# Designing a minibinder against a GntR family transcriptional regulator

The target is a GntR family transcriptional regulator from Eubacteriales, possibly one domain of it.

Target sequence: MQAFSSHDIFQTLYQQIMLLELKPGSTLRENALCEQFGVSRTPVRSVLQELRIAGLIEVTPYKSTRVTQLDFDTISQQIYLRNAVESAVMTDFAAACTPEQLAQLKTRNDALRRLAAQPHPDPRMFYELDSRLHESWFLATGKDQLWQLIQTSQNSYSRFRMLDLVAVGNFGDIVAEHDVLLDAIARNDTAAIRAQCSRHLYGGVMRLGEELSTKYADYFVSGTHWPDHAKEMQP

Starting binder, the first parent sequence: SKILAKLASLVPQAKKLKKIVTDNIDDLKKLLEWMFEILDMLNKAEYDYDDEDDEENVKKVKKMKKVIRRMILEVLDKIDEVQ

A model of the two together, with the target as the first chain:
């Protein structure tokens, strides 16, 4: 009686992949998905093709379907792109923002601070609220399409950020990074905005460091050459 | 079991309160804080049930987490409207 649409199935699997509930490198079995959602193979195959096109799964002929592993070179380039675009957007925002807009951003960061102070902070809720904070200056400057481009092109970075949240649990540091950034925006200090944007976006790489190649090696493609510390990642 | 019954009571209470809190930003922020506390208790319960291999109650907790997360976003949107 309750039939899941292809869209519902896609959203469910997409969220599970992005939240690391379906871990990088794990196997997806078509028959198990049909059973899970109570549907035939056709809608499942359609969804798997959409996920493949999005780069979230890979299909090996005559073998299996797997959640894609993370590639640090890909993540580095996605951060580079996002930092270049977002620092420019933040600069535009700082030049034109109203006191009301800045107050709204501070209220949103206060919500993140309250969530971070809980004994068991919810990484999904934190990620969502963090993403909405960043989206604010794209929308306020009329850069909606750039935000959408970043969102659809940064799947590896998004999973990496989730790994930072679930593995390190460093929610308070992220909130403090936002405080510094919002202060730089309030002062319209372009040099401080660029420096803090870079520090903020590369923060997960610096926090996780060498543990990426040991504790979480199975999440990453084989033969990954890890940067020699965070200073190779900073522009 | 006792914690699941408590949480099953708290989630509908938060939903009812959300319906009646409309225009006072301080009340909205207090509601938001309470919803964060409920979500934290749900996360604790999920860890405990998962450690016990209690898949049925993990599923129940995950459903409640989805409801609370949605309400949090709605309250934040309302705060933006009032502010």
């Amino acid at each position: 009686m309750q039939a899941f649409s292809s869209h519902d199935i896609f959203q469910t699997l997409y969220q599970q992949i992005m939240l690391l509930e379906l871990k990088p490198g794990s196997t997806l079995r078509e028959n198990a998905l049909c059973e899970q959602f109570g549907v035939s193979r056709t809608p499942v195959r359609s969804v798997l093709q959409e996920l493949r096109i999005a780069g979230l799964i890979e299909v090996t002929p005559y073998k299996s379907t797997r959640v894609t592993q993370l590639d640090f070179d890909t993540i580095s380039q996605q951060i580079y792109l996002r930092n270049a675009v977002e620092s420019a957007v933040m600069t535009d925002f700082a030049a034109a923002c109203t006191p009301e807009q800045l107050a709204q951003l501070k209220t949103r960061n206060d919500a993140l601070r309250r969530l971070a102070a809980q004994p068991h902070p919810d990484p999904r809720m934190f990620y969502e609220l963090d993403s909405r904070l960043h989206e604010s200056w794209f929308l306020a400057t009329g850069k909606d399409q750039l935000w959408q481009l970043i969102q659809t092109s940064q799947n590896s970075y998004s999973r990496f950020r989730m790994l930072d949240l679930v593995a390190v649990g460093n929610f308070g540091d992220i909130v403090a990074e936002h405080d510094v950034l919002l202060d730089a925006i309030a002062r319209n200090d372009t040099a401080a905005i660029r420096a803090q944007c870079s520090r903020h976006l590369y923060g997960g790489v610096m926090r996780l460091g060498e543990e990426l190649s040991t504790k979480y090696a199975d999440y990453f493609v084989s033969g990954t050459h890890w940067p020699d510390h965070a200073k190779e990642m900073q522009p | 079991s006792k914690i699941l019954a408590k949480l099953a009571s708290l989630v509908p209470q938060a939903k009812k309160l959300k319906k009646i809190v409309t225009d006072n930003i301080d009340d909205l922020k207090k509601l938001l804080e309470w919803m964060f506390e409920i979500l934290d208790m749900l996360n604790k319960a999920e860890y405990d049930y998962d450690d016990e291999d209690d898949e049925e109650n993990v599923k129940k907790v995950k459903k409640m987490k989805k409801v609370i997360r949605r309400m949090i976003l709605e309250v934040l949107d309302k705060i933006d409207e009032v502010q």

Every structure and every binding outcome described here is computed by a model, not measured in a laboratory.

## Around His120 and Met125

Problem: What happens when two swaps are made together in the binder, tyrosine 47 to arginine on helix 2 and isoleucine 72 to phenylalanine on helix 3?

Solution: Predicted binding is greatly reduced, so the parent sequence stays. Tyr47 packs against the target's His120; Arg47 keeps that contact and adds a hydrogen bond. Ile72 packs on the target's Met125, and Phe72 reaches Leu129 too. Elsewhere, the binder's Asp40 loses Gln118 and its Leu76 loses Leu129. The bulkier phenylalanine may crowd its neighbours, but the two swaps cannot be separated here.

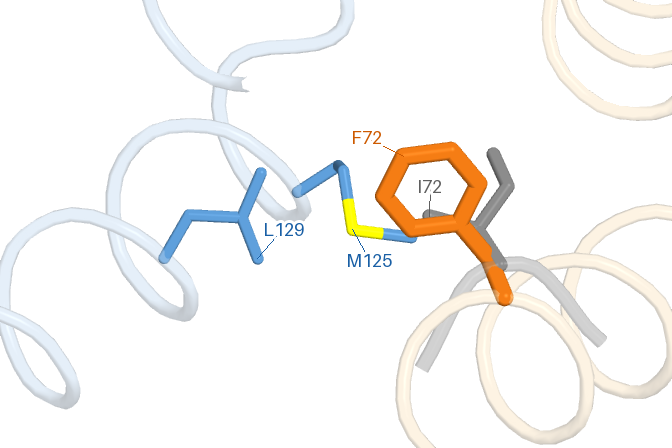
Isoleucine 72 to phenylalanine, with the old side chain in gray, the new one in orange and the target's Met125 and Leu129 in blue. The close-ups each come from a single predicted structure, whose polar contacts are dashed; the discussion ignores those that don't recur across predictions.

## The helix ends near Thr107 and Gln104

Problem: How much does the start of helix 2 matter if lysine 29 is cut back in the swap lysine 29 to alanine?

Solution: Predicted binding is essentially unchanged, and the parent sequence is kept. Lys29 only grazes the target's Thr107, and Ala29 makes no lasting contact at all. Little is there to lose, which probably explains the flat result.

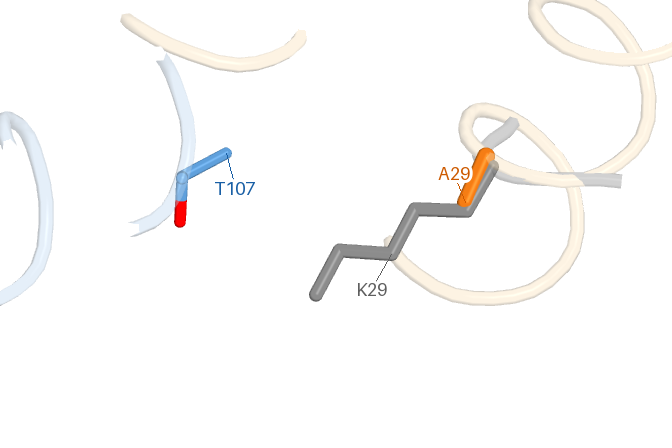
Lysine 29 to alanine, beside the target's Thr107.

Problem: Near the end of helix 3, does the binder depend on its charge at position 80, removed by aspartate 80 to alanine?

Solution: The modelled interaction stays about as strong as before, and the parent sequence does not change. Asp80 forms a salt bridge with the target's Arg108, and its backbone hydrogen-bonds to Gln104. Ala80 merely brushes both residues. The salt bridge therefore seems to add little in the model.

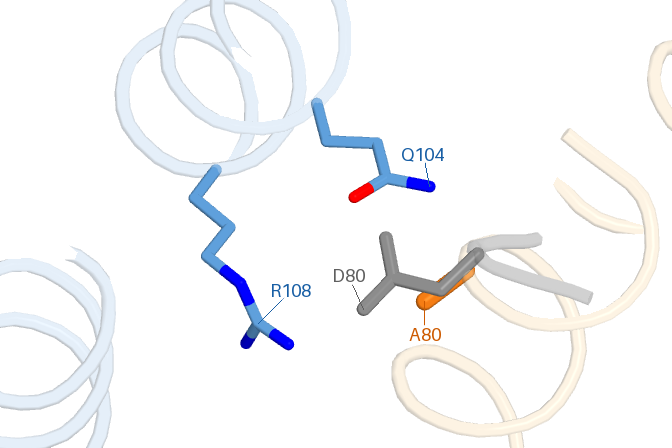
Aspartate 80 to alanine, beside the target's Gln104 and Arg108.

## The patch from Ala111 to Met125

Problem: Can the middle of the interface accept phenylalanine 36 to leucine on helix 2 together with arginine 69 to tyrosine on helix 3?

Solution: The modelled interface deteriorates severely, and this mutant is set aside. In the parent, Phe36 packs on the target's Ala111, Arg114, Leu115, Gln118 and Leu129. Arg69 forms a salt bridge with Asp122 and packs on Arg124 and Met125, despite the like charge of Arg124. For the mutant, the model settles on no reliable placement, so new contacts cannot be read, nor can blame be assigned to either swap.

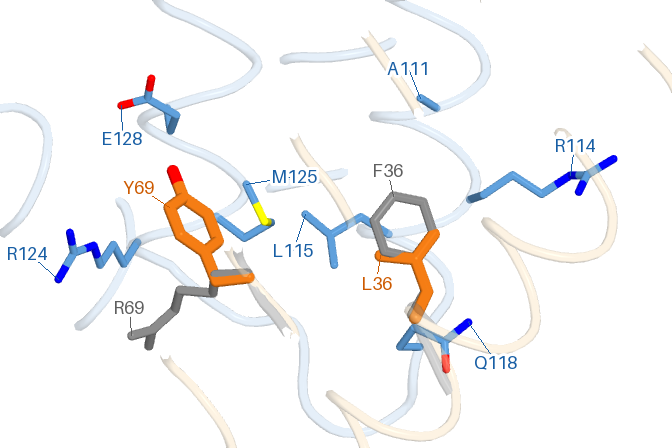
Phenylalanine 36 to leucine and arginine 69 to tyrosine, laid onto the earlier design's pose near the target's Leu115, Gln118, Arg124 and Met125.

Problem: What does phenylalanine 36 to leucine do on its own?

Solution: Predicted binding is improved, and this mutant becomes the new parent sequence. Phe36's broad packing is replaced by a hydrogen bond from Leu36's backbone to the target's Gln118. On paper that is a loss of contact, so the listed contacts do not explain the gain. Perhaps the smaller, still nonpolar side chain simply fits better.

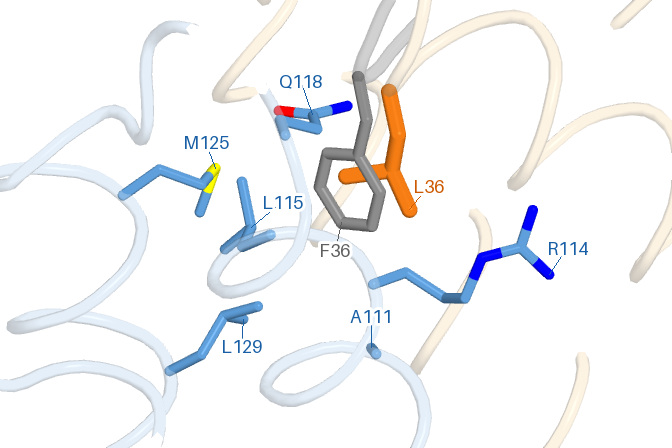
Phenylalanine 36 to leucine, among the target's Ala111, Arg114, Leu115 and Gln118.

Problem: If position 69 keeps its positive charge but changes shape, as in arginine 69 to lysine, does the interface hold?

Solution: This swap is expected to hurt badly, and the parent sequence stands. Arg69 holds its salt bridge with the target's Asp122 and packs on Arg124 and Met125. With Lys69 the model no longer finds a dependable binding position, leaving no new contacts to compare. Positive charge alone appears not to be enough.

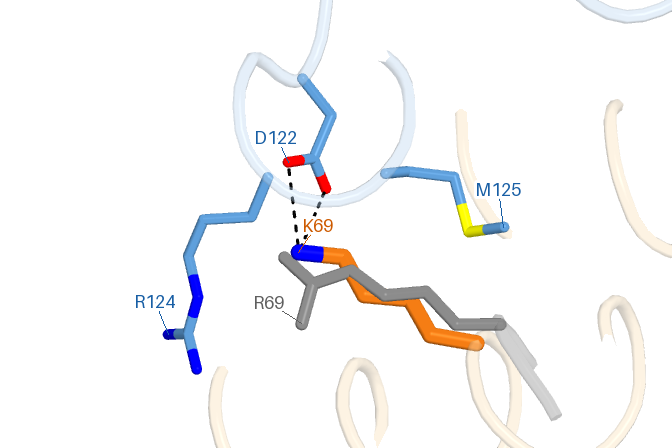
Arginine 69 to lysine, near the target's Asp122, Arg124 and Met125.

## The loop from Gln118 to Asp122

Problem: On helix 2, what follows from leucine 32 to methionine combined with asparagine 43 to leucine?

Solution: Predicted binding is reduced, and the parent sequence carries on. Met32 packs on the target's Ala111, which Leu32 only skims. Asn43's side chain hydrogen-bonds to the backbone of His120 and to Asp122; Leu43 packs on both residues but loses those bonds. The binder's Lys65 also loses its salt bridge with Asp122. Leucine's inability to hydrogen-bond through its side chain may be the cost, though the pair is not separated.

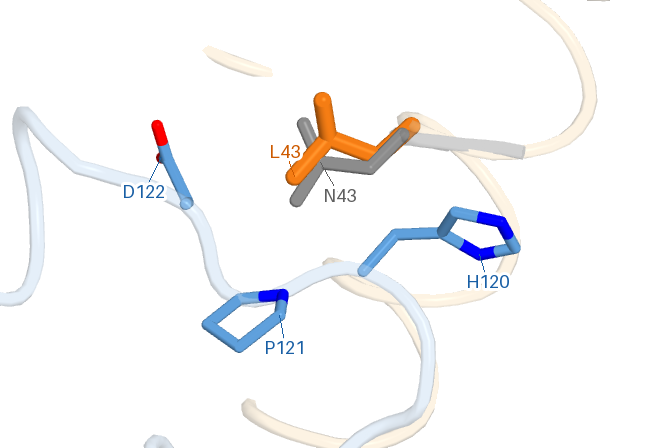
Asparagine 43 to leucine, beside the target's His120, Pro121 and Asp122.

Problem: Next along the same helix, can a shorter polar residue stand in through lysine 44 to asparagine?

Solution: The modelled interaction becomes far weaker, so the swap is not carried forward. Lys44 packs on the target's His120, while Asn44 scarcely meets His120 or Pro119. Two neighbouring binder residues suffer as well: Asp40 loses its hydrogen bond to His120's backbone, and Asn43 loses the one to Asp122. The shorter side chain probably gives up reach.

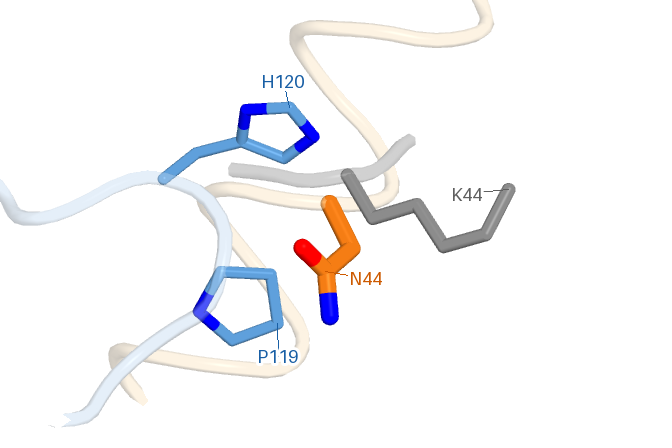
Lysine 44 to asparagine, beside the target's Pro119 and His120.

Problem: Does position 40 need its negative charge, or will aspartate 40 to glutamine do?

Solution: The modelled interface deteriorates, and the parent sequence remains. Asp40 packs on the target's Gln118 and hydrogen-bonds to His120, including its backbone. Gln40 packs on Gln118 and Pro119 but makes neither bond. The binder's Asn43 and Lys44 lose contacts with Asp122 and His120 too. The longer side chain may suit this spot poorly.

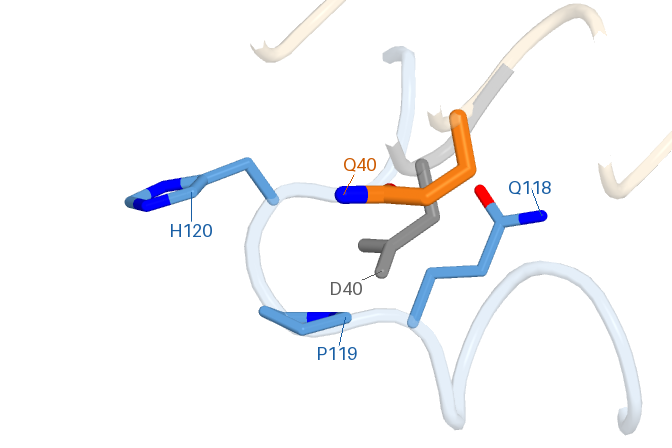
Aspartate 40 to glutamine alone, beside the target's Gln118, Pro119 and His120.

Problem: What if aspartate 40 to glutamine is joined by aspartate 77 to glutamine on helix 3?

Solution: Predicted binding is strongly reduced, and the parent sequence is retained. Gln40 again loses its bonds to the target's His120. Asp77 has a salt bridge with the target's Arg108, whereas Gln77 only touches Arg132 lightly. The drop is larger than with the first swap alone, which suggests that losing the charge at position 77 adds to the harm.

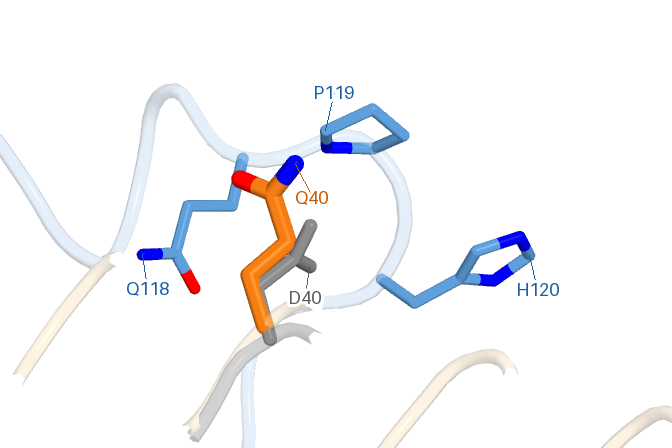
Aspartate 40 to glutamine in the double mutant, beside the target's Gln118, Pro119 and His120.

Problem: And a smaller uncharged residue at the same place, aspartate 40 to serine?

Solution: The modelled interface improves, and this mutant is the parent sequence from here on. Ser40 keeps the packing on the target's Gln118 and the side-chain hydrogen bond to His120's backbone, losing only the second bond to His120. Nearby, the binder's Leu36 now packs on Arg114 and Gln118. A small polar side chain seems able to do the essential job without a charge.

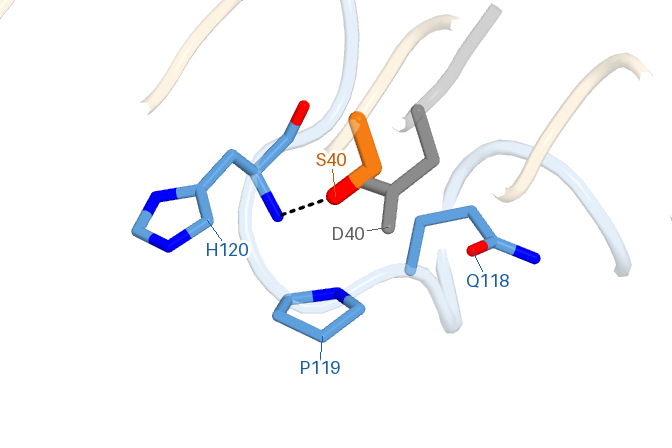
Aspartate 40 to serine, beside the target's Gln118, Pro119 and His120.

## Helix 3 beside Asp122

Problem: In this parent, how does arginine 69 to tyrosine fare by itself?

Solution: Predicted binding falls heavily, and the swap is dropped. Tyr69 still packs on the target's Met125 and gains packing and a hydrogen bond with Glu128, but Arg69's salt bridge with Asp122 and packing on Arg124 are gone. Tyrosine carries no positive charge to offer Asp122, a likely part of the loss.

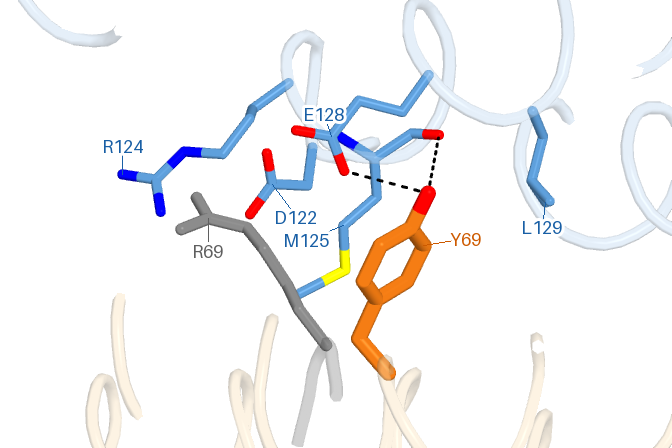
Arginine 69 to tyrosine, near the target's Asp122, Arg124, Met125 and Glu128.

Problem: Is the other positive charge facing Asp122 equally important, judging by lysine 65 to valine?

Solution: Predicted binding is practically unchanged, and the parent sequence is kept. Lys65 forms a salt bridge with the target's Asp122; Val65 has no lasting contact with the target. Arg69 also pairs with Asp122 in the parent, which may make Lys65 dispensable.

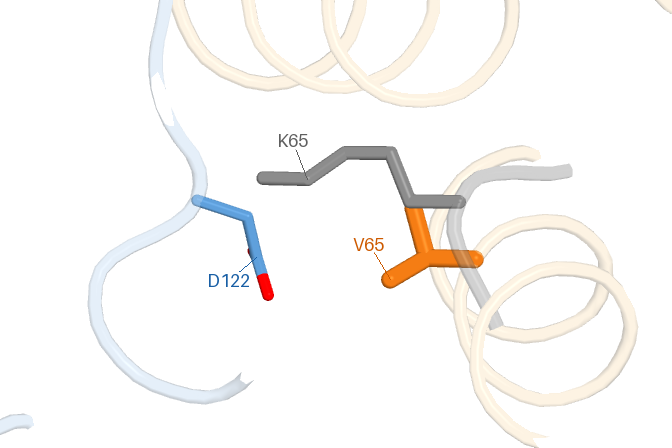
Lysine 65 to valine, beside the target's Asp122.

## The middle of helix 2

Problem: Could a large aromatic residue gain ground near Ala111, through leucine 32 to tryptophan?

Solution: The modelled interaction is neither clearly stronger nor weaker, so the parent sequence stays. Trp32 packs on the target's Ala111 and Arg114, where Leu32 makes only slight contact. Meanwhile the binder's Leu76 loses Leu129, and its Gln83 loses a hydrogen bond to Thr107. Gains and losses may roughly cancel.

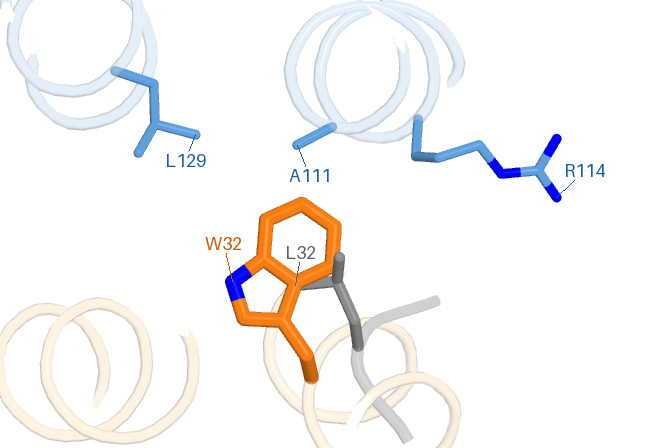
Leucine 32 to tryptophan, near the target's Ala111, Arg114 and Leu129.

Problem: How much of position 40's role belongs to the side chain, which serine 40 to glycine removes?

Solution: This swap is expected to hurt, and Ser40 is retained. Ser40 packs on the target's Gln118 and His120 and hydrogen-bonds to His120's backbone; Gly40 just grazes Gln118. Without a side chain, glycine cannot make that bond, which fits the loss.

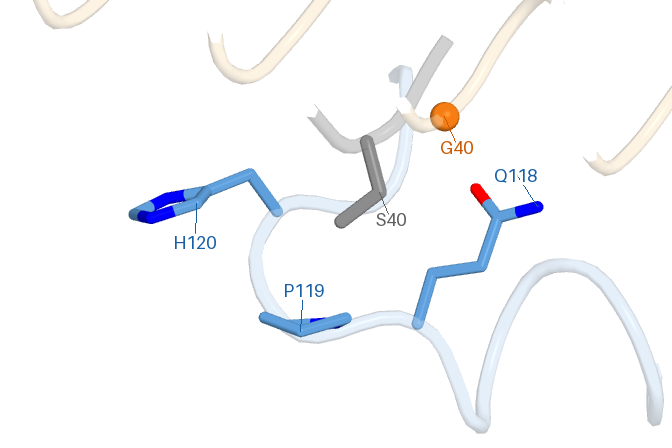
Serine 40 to glycine, beside the target's Gln118, Pro119 and His120.

## Around Arg114 and Gln104

Problem: What do lysine 29 to asparagine and aspartate 80 to leucine do as a pair?

Solution: Predicted binding is improved, and the double mutant becomes the parent sequence. Asn29 hydrogen-bonds to the target's Arg114, where Lys29 has no steady contact. Leu80 gives up Asp80's salt bridge with Arg108 but packs on Gln104, Thr107 and Arg108, with a backbone hydrogen bond to Gln104. The added nonpolar packing may help, yet neither swap can claim the gain alone.

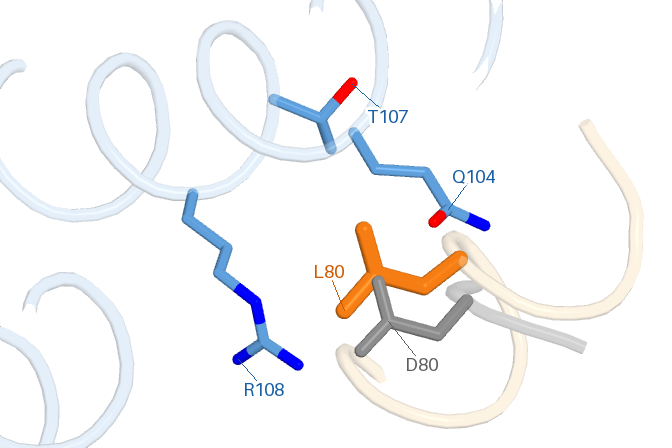
Aspartate 80 to leucine, beside the target's Gln104, Thr107 and Arg108.

Problem: Would a shorter acid serve better opposite Arg114, as in glutamate 33 to aspartate?

Solution: Predicted binding is about the same, and Glu33 stays. Glu33 has only faint contact with the target's Arg114 and Gln118, while Asp33 forms a salt bridge with Arg114. That extra pairing brings no visible benefit, and the contacts do not say why.

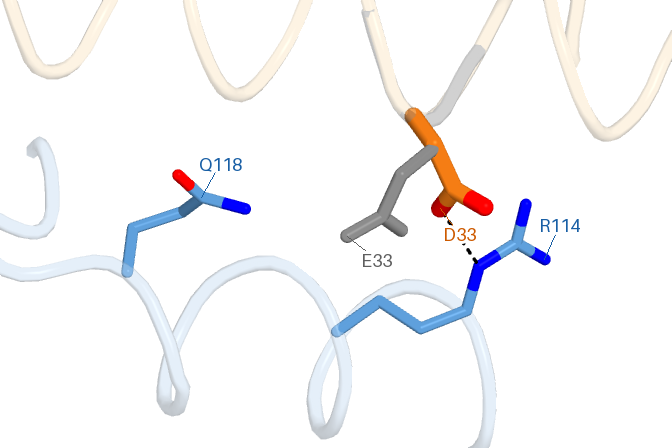
Glutamate 33 to aspartate, beside the target's Arg114 and Gln118.

## The final complex

The best design overall is the last parent sequence, carrying leucine 36, serine 40, asparagine 29 and leucine 80. Its predicted binding is far better than the starting binder's, and the model is confident of the interface.

Final binder: SKILAKLASLVPQAKKLKKIVTDNIDDLNKLLEWMLEILSMLNKAEYDYDDEDDEENVKKVKKMKKVIRRMILEVLDKILEVQ

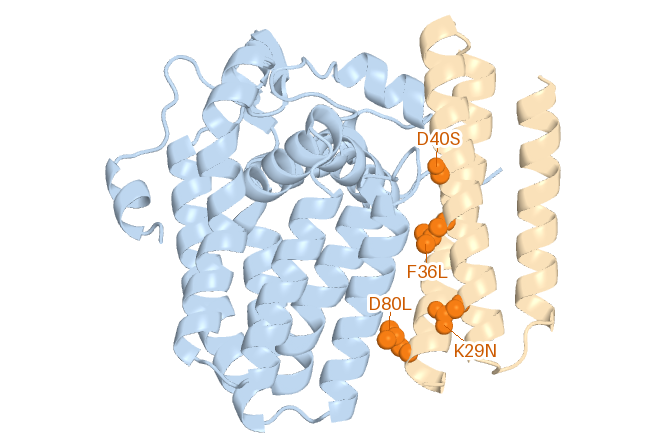
The whole final complex, with the target in pale blue, the binder in pale orange and the side chains that differ from the start as orange spheres.

## What this target wants from a binder

The predictions favor arginine at position 69 above all: it pairs with the target's Asp122 and packs on Arg124 and Met125, and neither lysine nor tyrosine replaces it. Lysine 65, facing the same aspartate, looks optional.

Facing the target's His120, position 40 favors a small side chain that can hydrogen-bond to the loop's backbone. Serine does best, aspartate is weaker, and glutamine and glycine lose that bond. Lysine 44 is worth keeping, and asparagine 43 probably is too, though its only replacement came with a second swap.

At position 36, leucine is favored over phenylalanine. At position 80, alanine changes little, while leucine appears in an improved pair with asparagine 29, so the credit remains shared. Aspartate 77 probably deserves its negative charge near the target's Arg108 and Arg132.

The predictions advise against trading hydrogen-bonding groups for bulk beside the His120 loop, and against assuming that more contacts mean stronger binding. Positions 32 and 33 gain contacts without predicted benefit, and the paired swaps at 47 and 72 add contacts yet come out far worse.